Interviewer: The target is a DUF2442 domain-containing protein from Eubacteriales.

Target sequence: MSSRSEMQPPTILRVMPLEGFRLRLELGSGSVLDLDMSNRLDTIRFCPLREPEVFQSVTTDGRRLYFGRALEITAEEAMSLAMVPPPRYVPGGEKSG

Starting nanobody: QVQLQESGGGLVQAGGSLRLSCAASGFTVSTYRMGWYRQAPGKEREFVAWINNRDYPYYADSVKGRFTISRDNAKNTVYLQMNSLKPEDTAVYYCARLGEGAENEPDYWGQGTQVTVSS

Structure prediction before any mutation:
């Protein structure tokens, strides 16, 4: 078996935009994850997501999330972002990349 | 080596228009997100607009509807069309090539061009 096959990125079967700039990801493994984007909206890459119509436009082809032409996120990136534990919330939140 | 050269700044009356240009060398502008930033005296440098490699523009709220970012790939040049200028638009305007990452970090800057809007 090639290392590429064992290292295949996760498959995103479905994505659902939720309130509060969160995304619900249903994975090929059967897992369901919530990815919180609210602390990333001040970054150059993710700032288009502040627009609700951009955020709500999310689709997937299984390998990537797409927000029209504004932004795309690979399944690997989405998993990495979702797997980073959110900081303990304090008033004002945490600014992250 | 990467170089960015801004031009087109100057003095203009409120309500007027200017077009800034950013000529790039050492890389191809159409493959990068390119941006404009500005810095007024005594203030931190602030984001104005970017355009990504798919021609999607994004604007700071303070300039949306008045400014338009674009590029000419044949000239390897990025533009900022500034209309309905206000005195608060007075600043040095910088062209930037934007790196990857969530921290909004330009990796190369131009020298800047002064824009002064008089009332």
């Amino acid at each position: 078996m090639s290392s590429r096959s064992e290292m295949q990125p996760p498959t995103i079967l479905r994505v659902m935009p939720l309130e509060g700039f969160r995304l619900r990801l249903e994975l090929g493994s059967g897992s369901v994850l919530d990815l919180d984007m609210s602390n990333r909206l001040d970054t150059i890459r993710f700032c288009p997501l502040r627009e609700p119509e951009v955020f709500q436009s999310v689709t997937t082809d299984g390998r990537r999330l797409y927000f029209g032409r504004a932004l795309e996120i690979t399944a690997e990136e989405a998993m990495s972002l979702a797997m980073v534990p959110p900081p303990r919330y304090v008033p004002g939140g945490e600014k992250s990349g | 080596q990467v170089q960015l050269q801004e031009s087109g700044g100057g003095l203009v009356q409120a309500g007027g228009s200017l077009r800034l240009s950013c000529a790039a060398s050492g890389f191809t502008v159409s493959t990068y997100r390119m941006g404009w930033y500005r810095q007024a005296p005594g203030k931190e440098r602030e984001f104005v607009a970017w355009i990504n490699n798919r021609d999607y523009p994004y604007y700071a709220d303070s300039v949306k509807g008045r400014f338009t970012i674009s590029r000419d790939n044949a000239k390897n040049t990025v533009y900022l069309q500034m209309n309905s200028l206000k005195p608060e638009d007075t600043a040095v305007y910088y062209c930037a090539r934007l790196g990857e990452g969530a921290e909004n970090e330009p990796d190369y800057w131009g020298q800047g061009t002064q824009v002064t809007v008089s009332s």

All structures and binding effects discussed here are predicted, not measured.

With residues numbered sequentially along each chain, what does Y56I, in the binder's CDR2, do?

Designer: Predicted binding is greatly reduced. Binder Tyr56 rests against target Arg69 and Ala70, and with isoleucine the nanobody cannot be placed reliably. A branched side chain may be a poor substitute for the flat ring.

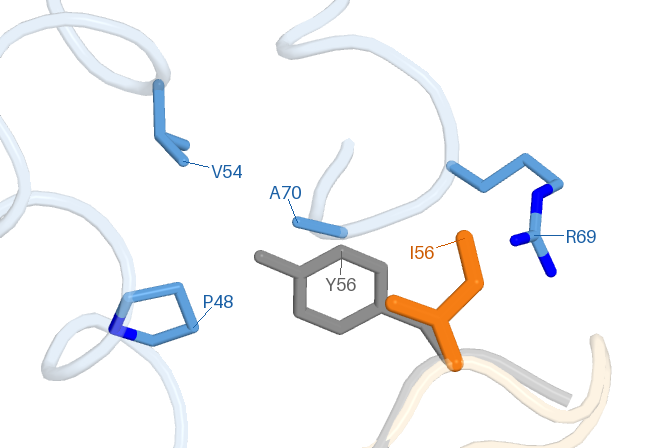
Y56I overlaid on the earlier pose, with the old side chain gray, the new one orange, and target residues including Arg69 and Ala70 blue. The close-ups each come from a single predicted structure, whose polar contacts are dashed; the description keeps to bonds found in a majority of the models.

Interviewer: What about R33E/A102S, in CDR1 and CDR3?

Designer: Computed binding goes down. Binder Arg33 only grazes target Ile44 and Arg45, as binder Ala102 does target Phe46. The variant has no dependable pose, and such light contacts don't explain why.

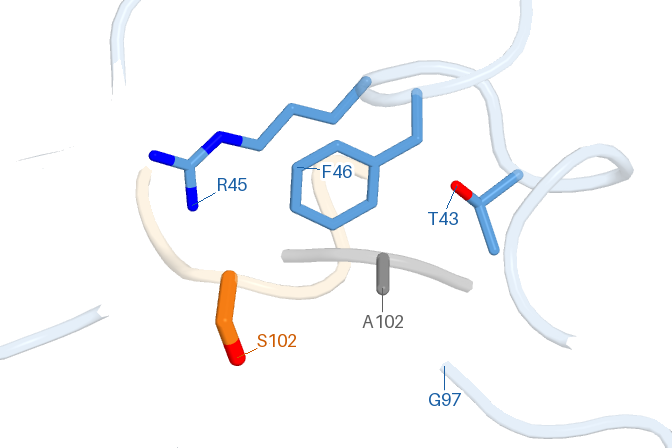
A102S overlaid on the earlier pose, near target Thr43, Arg45 and Phe46.

Interviewer: And Y56I/E103T?

Designer: That pair is expected to hurt badly. Binder Glu103, in CDR3, merely brushes target Thr43, and with both mutations the pose again becomes uncertain. Y56I does this alone, so we learn little about the threonine.

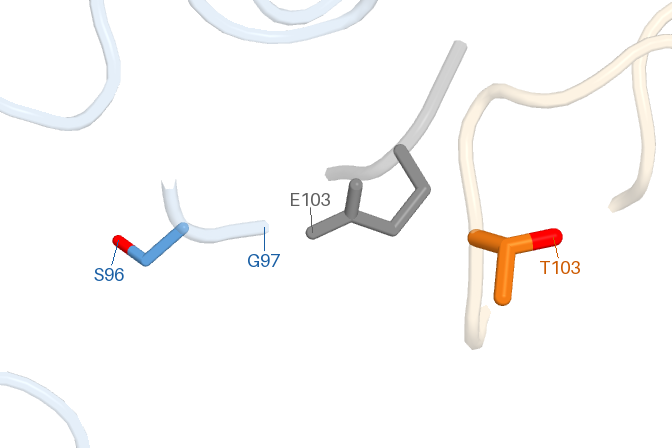
E103T overlaid on the earlier pose, with target Ser96 and Gly97.

Interviewer: How does R33Y/Y58F fare?

Designer: Predicted binding is essentially unchanged. Binder Phe58 still lies against target Cys47 and Pro48 but, lacking the hydroxyl, loses the hydrogen bond to the Cys47 backbone. Binder Tyr33 gains contact with target Ile44 while the binder's framework Phe47 loses it. These effects may cancel, and the starting design remains the running best.

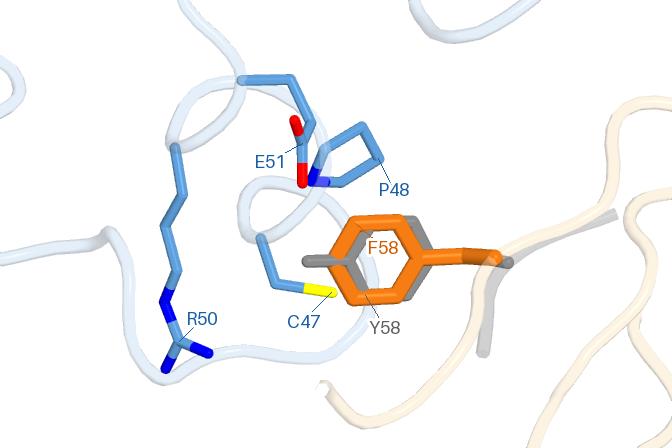
Y58F beside target Cys47 and Pro48.

Interviewer: What happens with R54T/Y58L, both in CDR2?

Designer: Computed binding goes down sharply. Binder Arg54 has a salt bridge to target Glu72 and a backbone hydrogen bond to target Arg69, while binder Tyr58 covers target Cys47 and Pro48. With both replaced, no reliable pose emerges, and either mutation could be responsible.

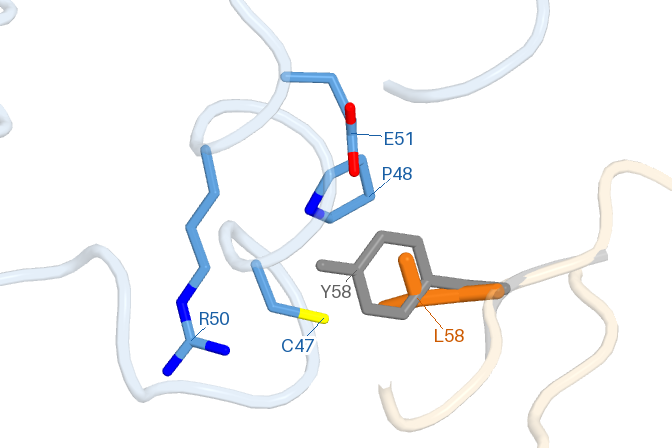
Y58L overlaid on the earlier pose, near target Cys47 and Pro48.

Interviewer: And R54A/Y56H?

Designer: It is computed to be strongly unfavorable. Alanine cannot form the salt bridge to target Glu72, and histidine offers target Arg69 and Ala70 a smaller, more polar ring. The pose is uncertain, and the effects can't be separated.

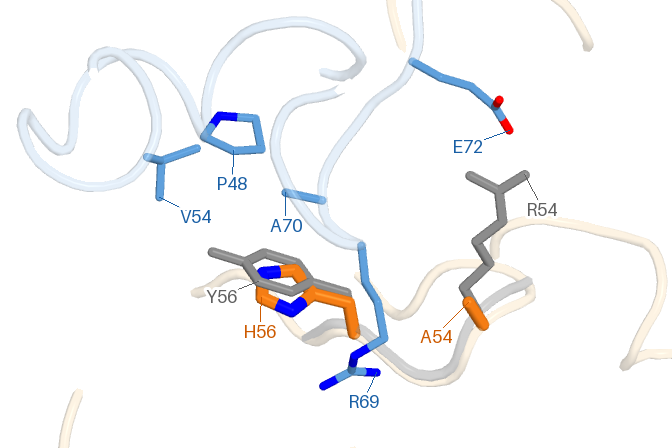
R54A/Y56H overlaid on the earlier pose, with target Arg69, Ala70 and Glu72.

Interviewer: What does N52L/A102L give?

Designer: Predicted binding is much reduced, with no trustworthy pose. Binder Asn52, in CDR2, hydrogen-bonds to the backbone of target Arg69 and Ala70, which a leucine side chain cannot do. That is a plausible cause, though binder position 102, beside target Phe46, changes too.

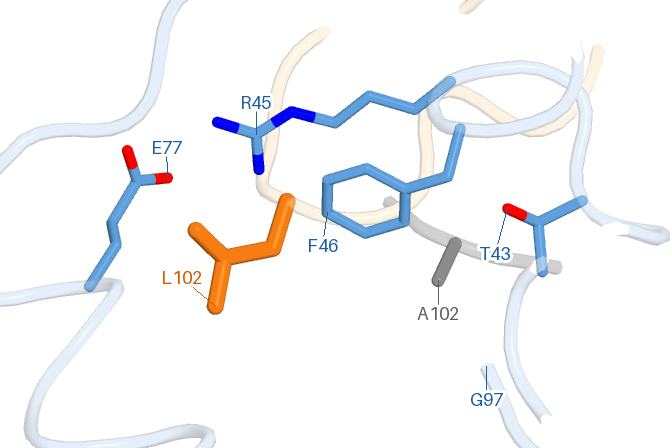
A102L overlaid on the earlier pose, near target Arg45, Phe46 and Glu77.

Interviewer: How about N52Y alone?

Designer: It is expected to hurt. The nanobody again lacks a settled pose. Tyrosine can form hydrogen bonds, but is probably too long to meet the backbone of target Arg69 and Ala70 as the compact amide does.

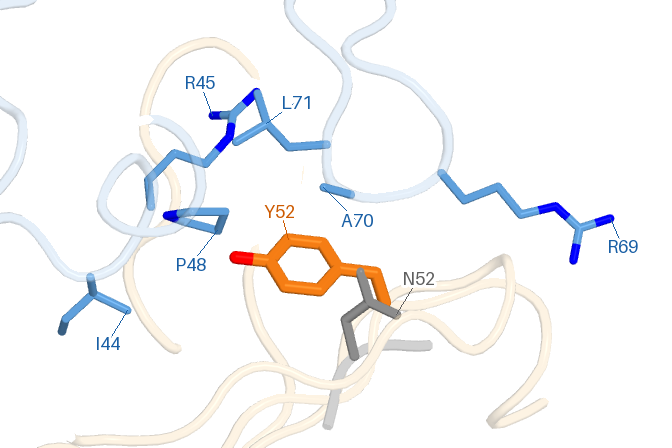
N52Y among target Pro48, Arg69 and Ala70.

Interviewer: What comes of N53S/A102L?

Designer: Predicted binding is greatly improved, and this becomes the running best. Where binder Ala102 hardly reaches target Phe46, Leu102 nestles against target Glu77, Ser80, Leu81 and Val84, and its backbone hydrogen-bonds to target Arg45. Binder Glu103 also gains contact with target Pro87. Binder position 53, in CDR2, has no lasting contact before or after, so leucine covering a partly hydrophobic patch is the likelier explanation, although this step doesn't isolate it.

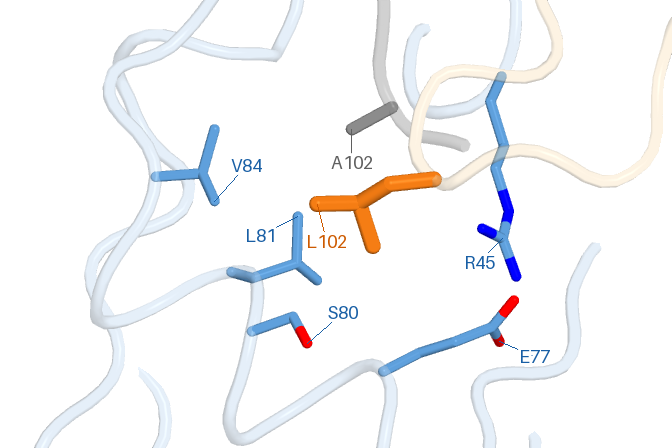
A102L with the old binder overlaid on the new pose, near target Glu77, Ser80, Leu81 and Val84.

Interviewer: With both mutations carried forward, what does R33D do?

Designer: Computed binding goes down steeply. In the running best, binder Arg33 sits close to target Arg45, so swapping a like charge for an opposite one sounds attractive. Yet the short aspartate makes no stable contact with the target. The contacts don't account for so large a loss.

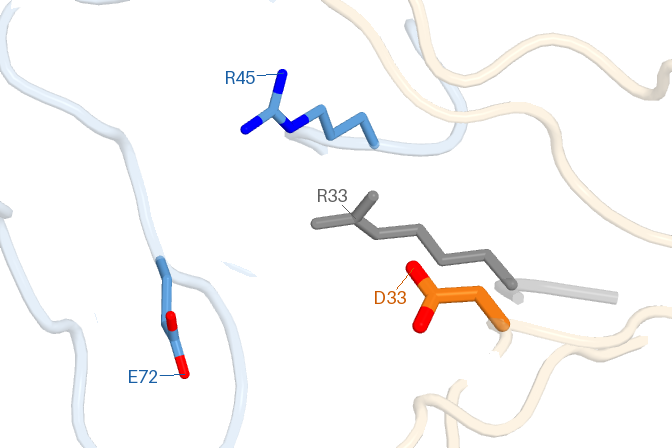
R33D with target Arg45 and Glu72.

Interviewer: And Y56Q?

Designer: This mutation is computed to be very unfavorable. The ring lying on target Arg69 and Ala70 is gone, and the pose becomes unreliable. Polar glutamine and hydrophobic isoleucine both fare poorly here, which suggests that shape matters.

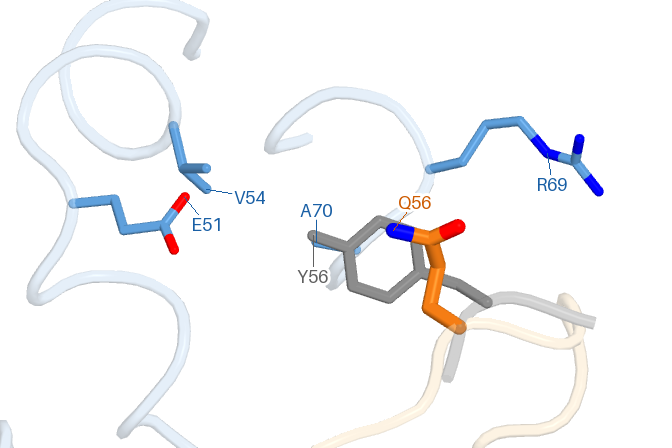
Y56Q near target Val54, Arg69 and Ala70.

Interviewer: What is the effect of G101Y/L102G, in CDR3?

Designer: Predicted binding is reduced. Binder Gly102 keeps the backbone hydrogen bond to target Arg45 but has no side chain to cover target Glu77, Ser80, Leu81 and Val84. Binder Tyr101 only skims target Arg45, as the glycine did, along with Arg64 and Glu72. Elsewhere, binder Glu103 leaves target Pro87, binder Arg33 is no longer close to target Arg45, and the binder's framework Lys64 gains a salt bridge to target Glu51. Bulk at position 101 apparently cannot stand in for the leucine next door.

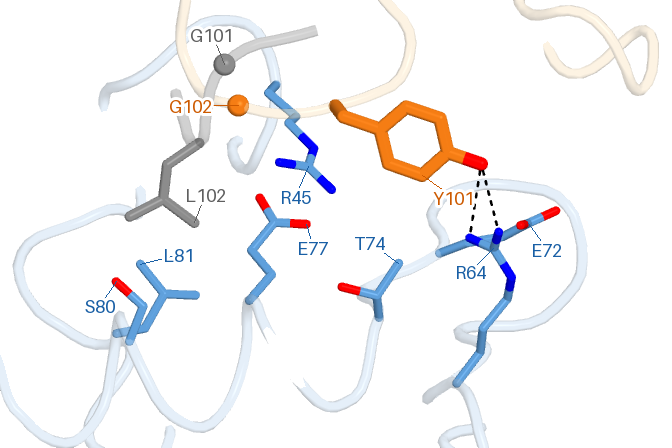
G101Y/L102G with target Arg45, Glu72, Glu77, Ser80 and Leu81.

Interviewer: What about Y56F?

Designer: Predicted binding stays about level. Phenylalanine meets target Arg69 and Ala70 just as tyrosine does, so the six-membered ring seems to matter and the hydroxyl appears dispensable. The running best keeps Tyr56.

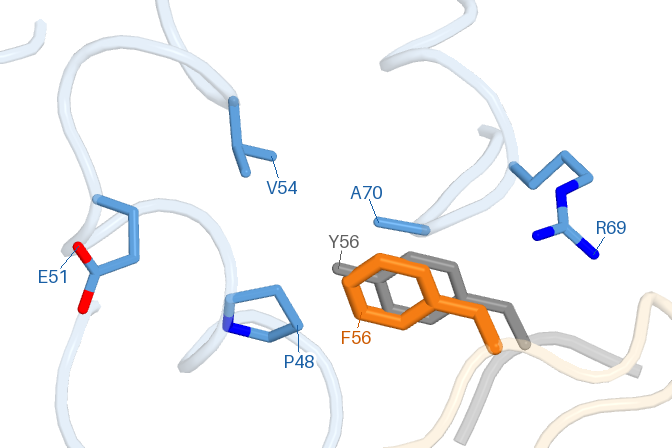
Y56F near target Pro48, Val54, Arg69 and Ala70.

Interviewer: How does R33E do by itself?

Designer: It is expected to hurt a great deal. Glutamate removes the positive charge beside target Arg45 and reaches farther than aspartate, but the nanobody can no longer be positioned with confidence. Both acids now give large losses on their own, so a negative charge seems unwelcome at binder position 33, for reasons the contacts leave open.

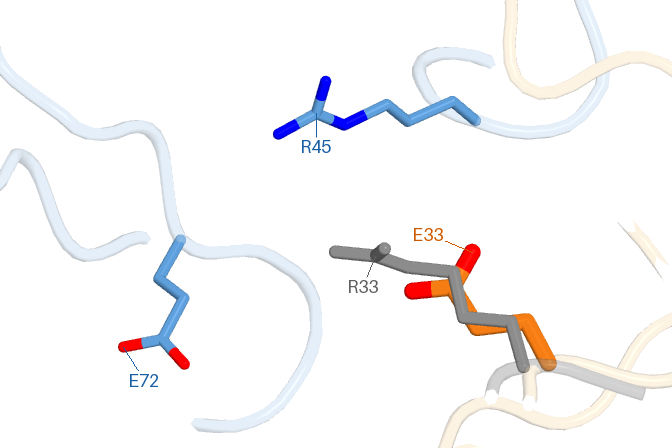
R33E with target Arg45 and Glu72.

Interviewer: And R33E/E103N?

Designer: Computed binding goes down by a wide margin. Binder Glu33 finds no lasting partner. Binder Glu103 has a salt bridge to target Arg40 and lies against target Pro87, whereas Asn103 rests on target Thr43 instead. Binder Leu102 loses its backbone hydrogen bond to target Arg45, though binder Lys64 pairs with target Glu51. Since R33E alone is very damaging, the asparagine's share is unclear.

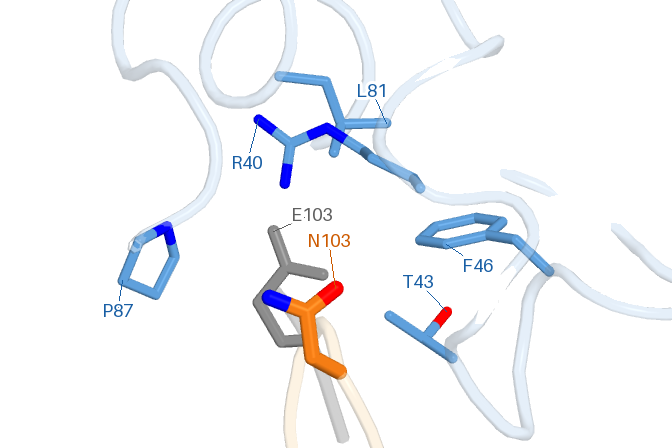
E103N with target Arg40, Thr43 and Pro87.

Interviewer: What does W50I, in CDR2, do?

Designer: The change is computed to be highly unfavorable. Binder Trp50 hydrogen-bonds to the backbone of target Ile44 and leans on target Pro48. Isoleucine touches target Ile44 but has no side-chain donor and misses Pro48, which probably explains the drop. The salt bridge from binder Lys64 to target Glu51 shows up here too, without making up the difference.

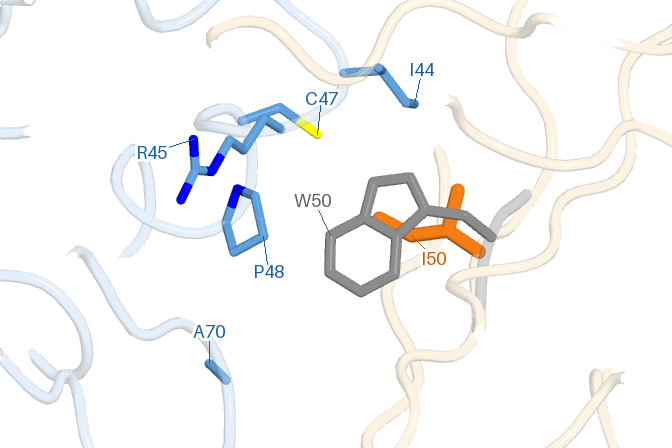
W50I among target Ile44, Arg45 and Pro48.

Interviewer: What about N104G, in CDR3?

Designer: It is expected to help, and it joins the running best. Binder Asn104 lies against target Arg45, while glycine only grazes target Ile44 and Arg45, but the surrounding contacts rearrange. Binder Glu103 now forms backbone-to-backbone hydrogen bonds with both of those target residues, and the backbone of binder Gly101 bonds to target Arg45 in place of Leu102's. In exchange, Glu103 gives up its salt bridge to target Arg40 and its contact with target Pro87. Glycine allows backbone angles that other residues find difficult, so it may let CDR3 settle along this target loop.

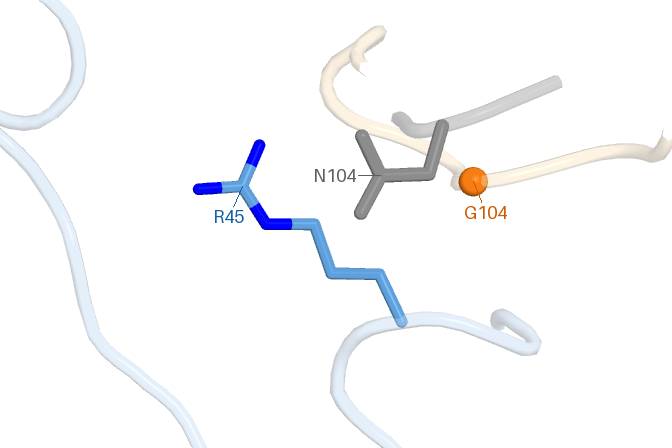
N104G beside target Arg45.

Interviewer: With Gly104 carried forward, how does G101L/E103H fare?

Designer: Predicted binding is sharply reduced. Binder Leu101 merely brushes target Arg45, and the backbone hydrogen bond made by Gly101 passes back to binder Leu102. Binder His103 stays on target Thr43 and adds target Phe46, but keeps only the backbone pairing with target Arg45, losing that with Ile44. Disturbing this backbone network may be what costs so much, though neither mutation is tested alone.

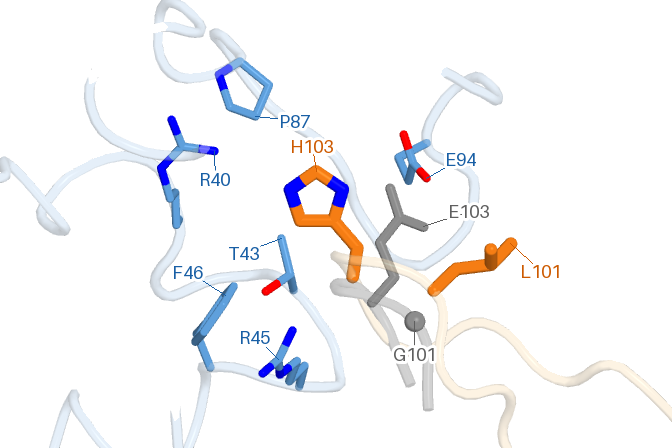
G101L/E103H with target Thr43, Arg45 and Phe46.

Interviewer: And R33I/E100D?

Designer: Computed binding goes down a long way. In the running best, binder Arg33 lies against target Arg45, and binder Glu100, in CDR3, lightly touches target Arg45 and Glu77. Neither shorter replacement holds a contact. The backbone hydrogen bonds from binder Gly101 to target Arg45 and from binder Glu103 to target Ile44 also disappear. Some contacts are gained: binder Leu98 meets target Ile44, the backbone of binder Leu102 bonds to target Arg45, and binder Glu103 bridges to target Arg40. One or both original side chains may help hold CDR3 in its more favorable arrangement.

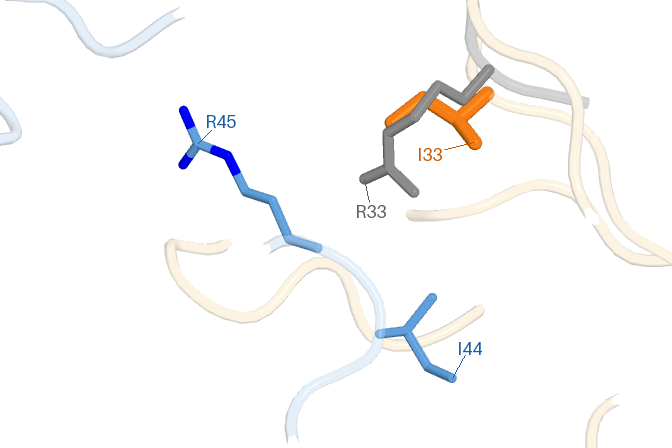
R33I with target Ile44 and Arg45.

Interviewer: Which design comes out best overall?

Designer: The one carrying N53S/A102L/N104G. Its predicted binding is greatly improved over the start, and its interface is modelled with confidence.

Final nanobody: QVQLQESGGGLVQAGGSLRLSCAASGFTVSTYRMGWYRQAPGKEREFVAWINSRDYPYYADSVKGRFTISRDNAKNTVYLQMNSLKPEDTAVYYCARLGEGLEGEPDYWGQGTQVTVSS

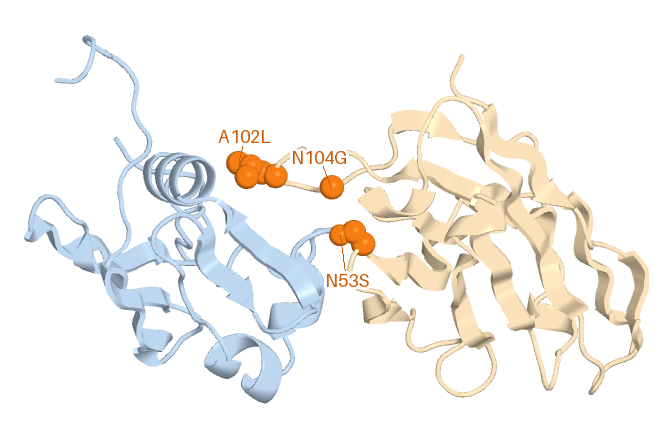
The whole final complex, with the target pale blue, the binder pale orange, and the side chains that differ from the start as orange spheres.

Interviewer: So what does this target want from a binder?

Designer: The predictions favor a CDR2 that combines aromatic surfaces with hydrogen bonds to the target's backbone. Binder Trp50 serves target Ile44 and Pro48, and the small amide of binder Asn52 serves target Arg69 and Ala70. Binder position 56 needs tyrosine or phenylalanine over that same pair. An aromatic ring at binder position 58 covers target Cys47 and Pro48, and binder Arg54 seems worth keeping beside target Arg69, though these two are only changed alongside other mutations.

In CDR3, the predictions favor leucine at 102 against the target helix bearing Glu77 and Leu81, and glycine at 104, with the backbone of binder Gly101 and Glu103 engaging the target loop at Ile44 and Arg45.

They disfavor isoleucine at binder position 50, bulky residues at 52, loss of the ring at 56, and an acid at 33, however inviting the nearby target Arg45 looks.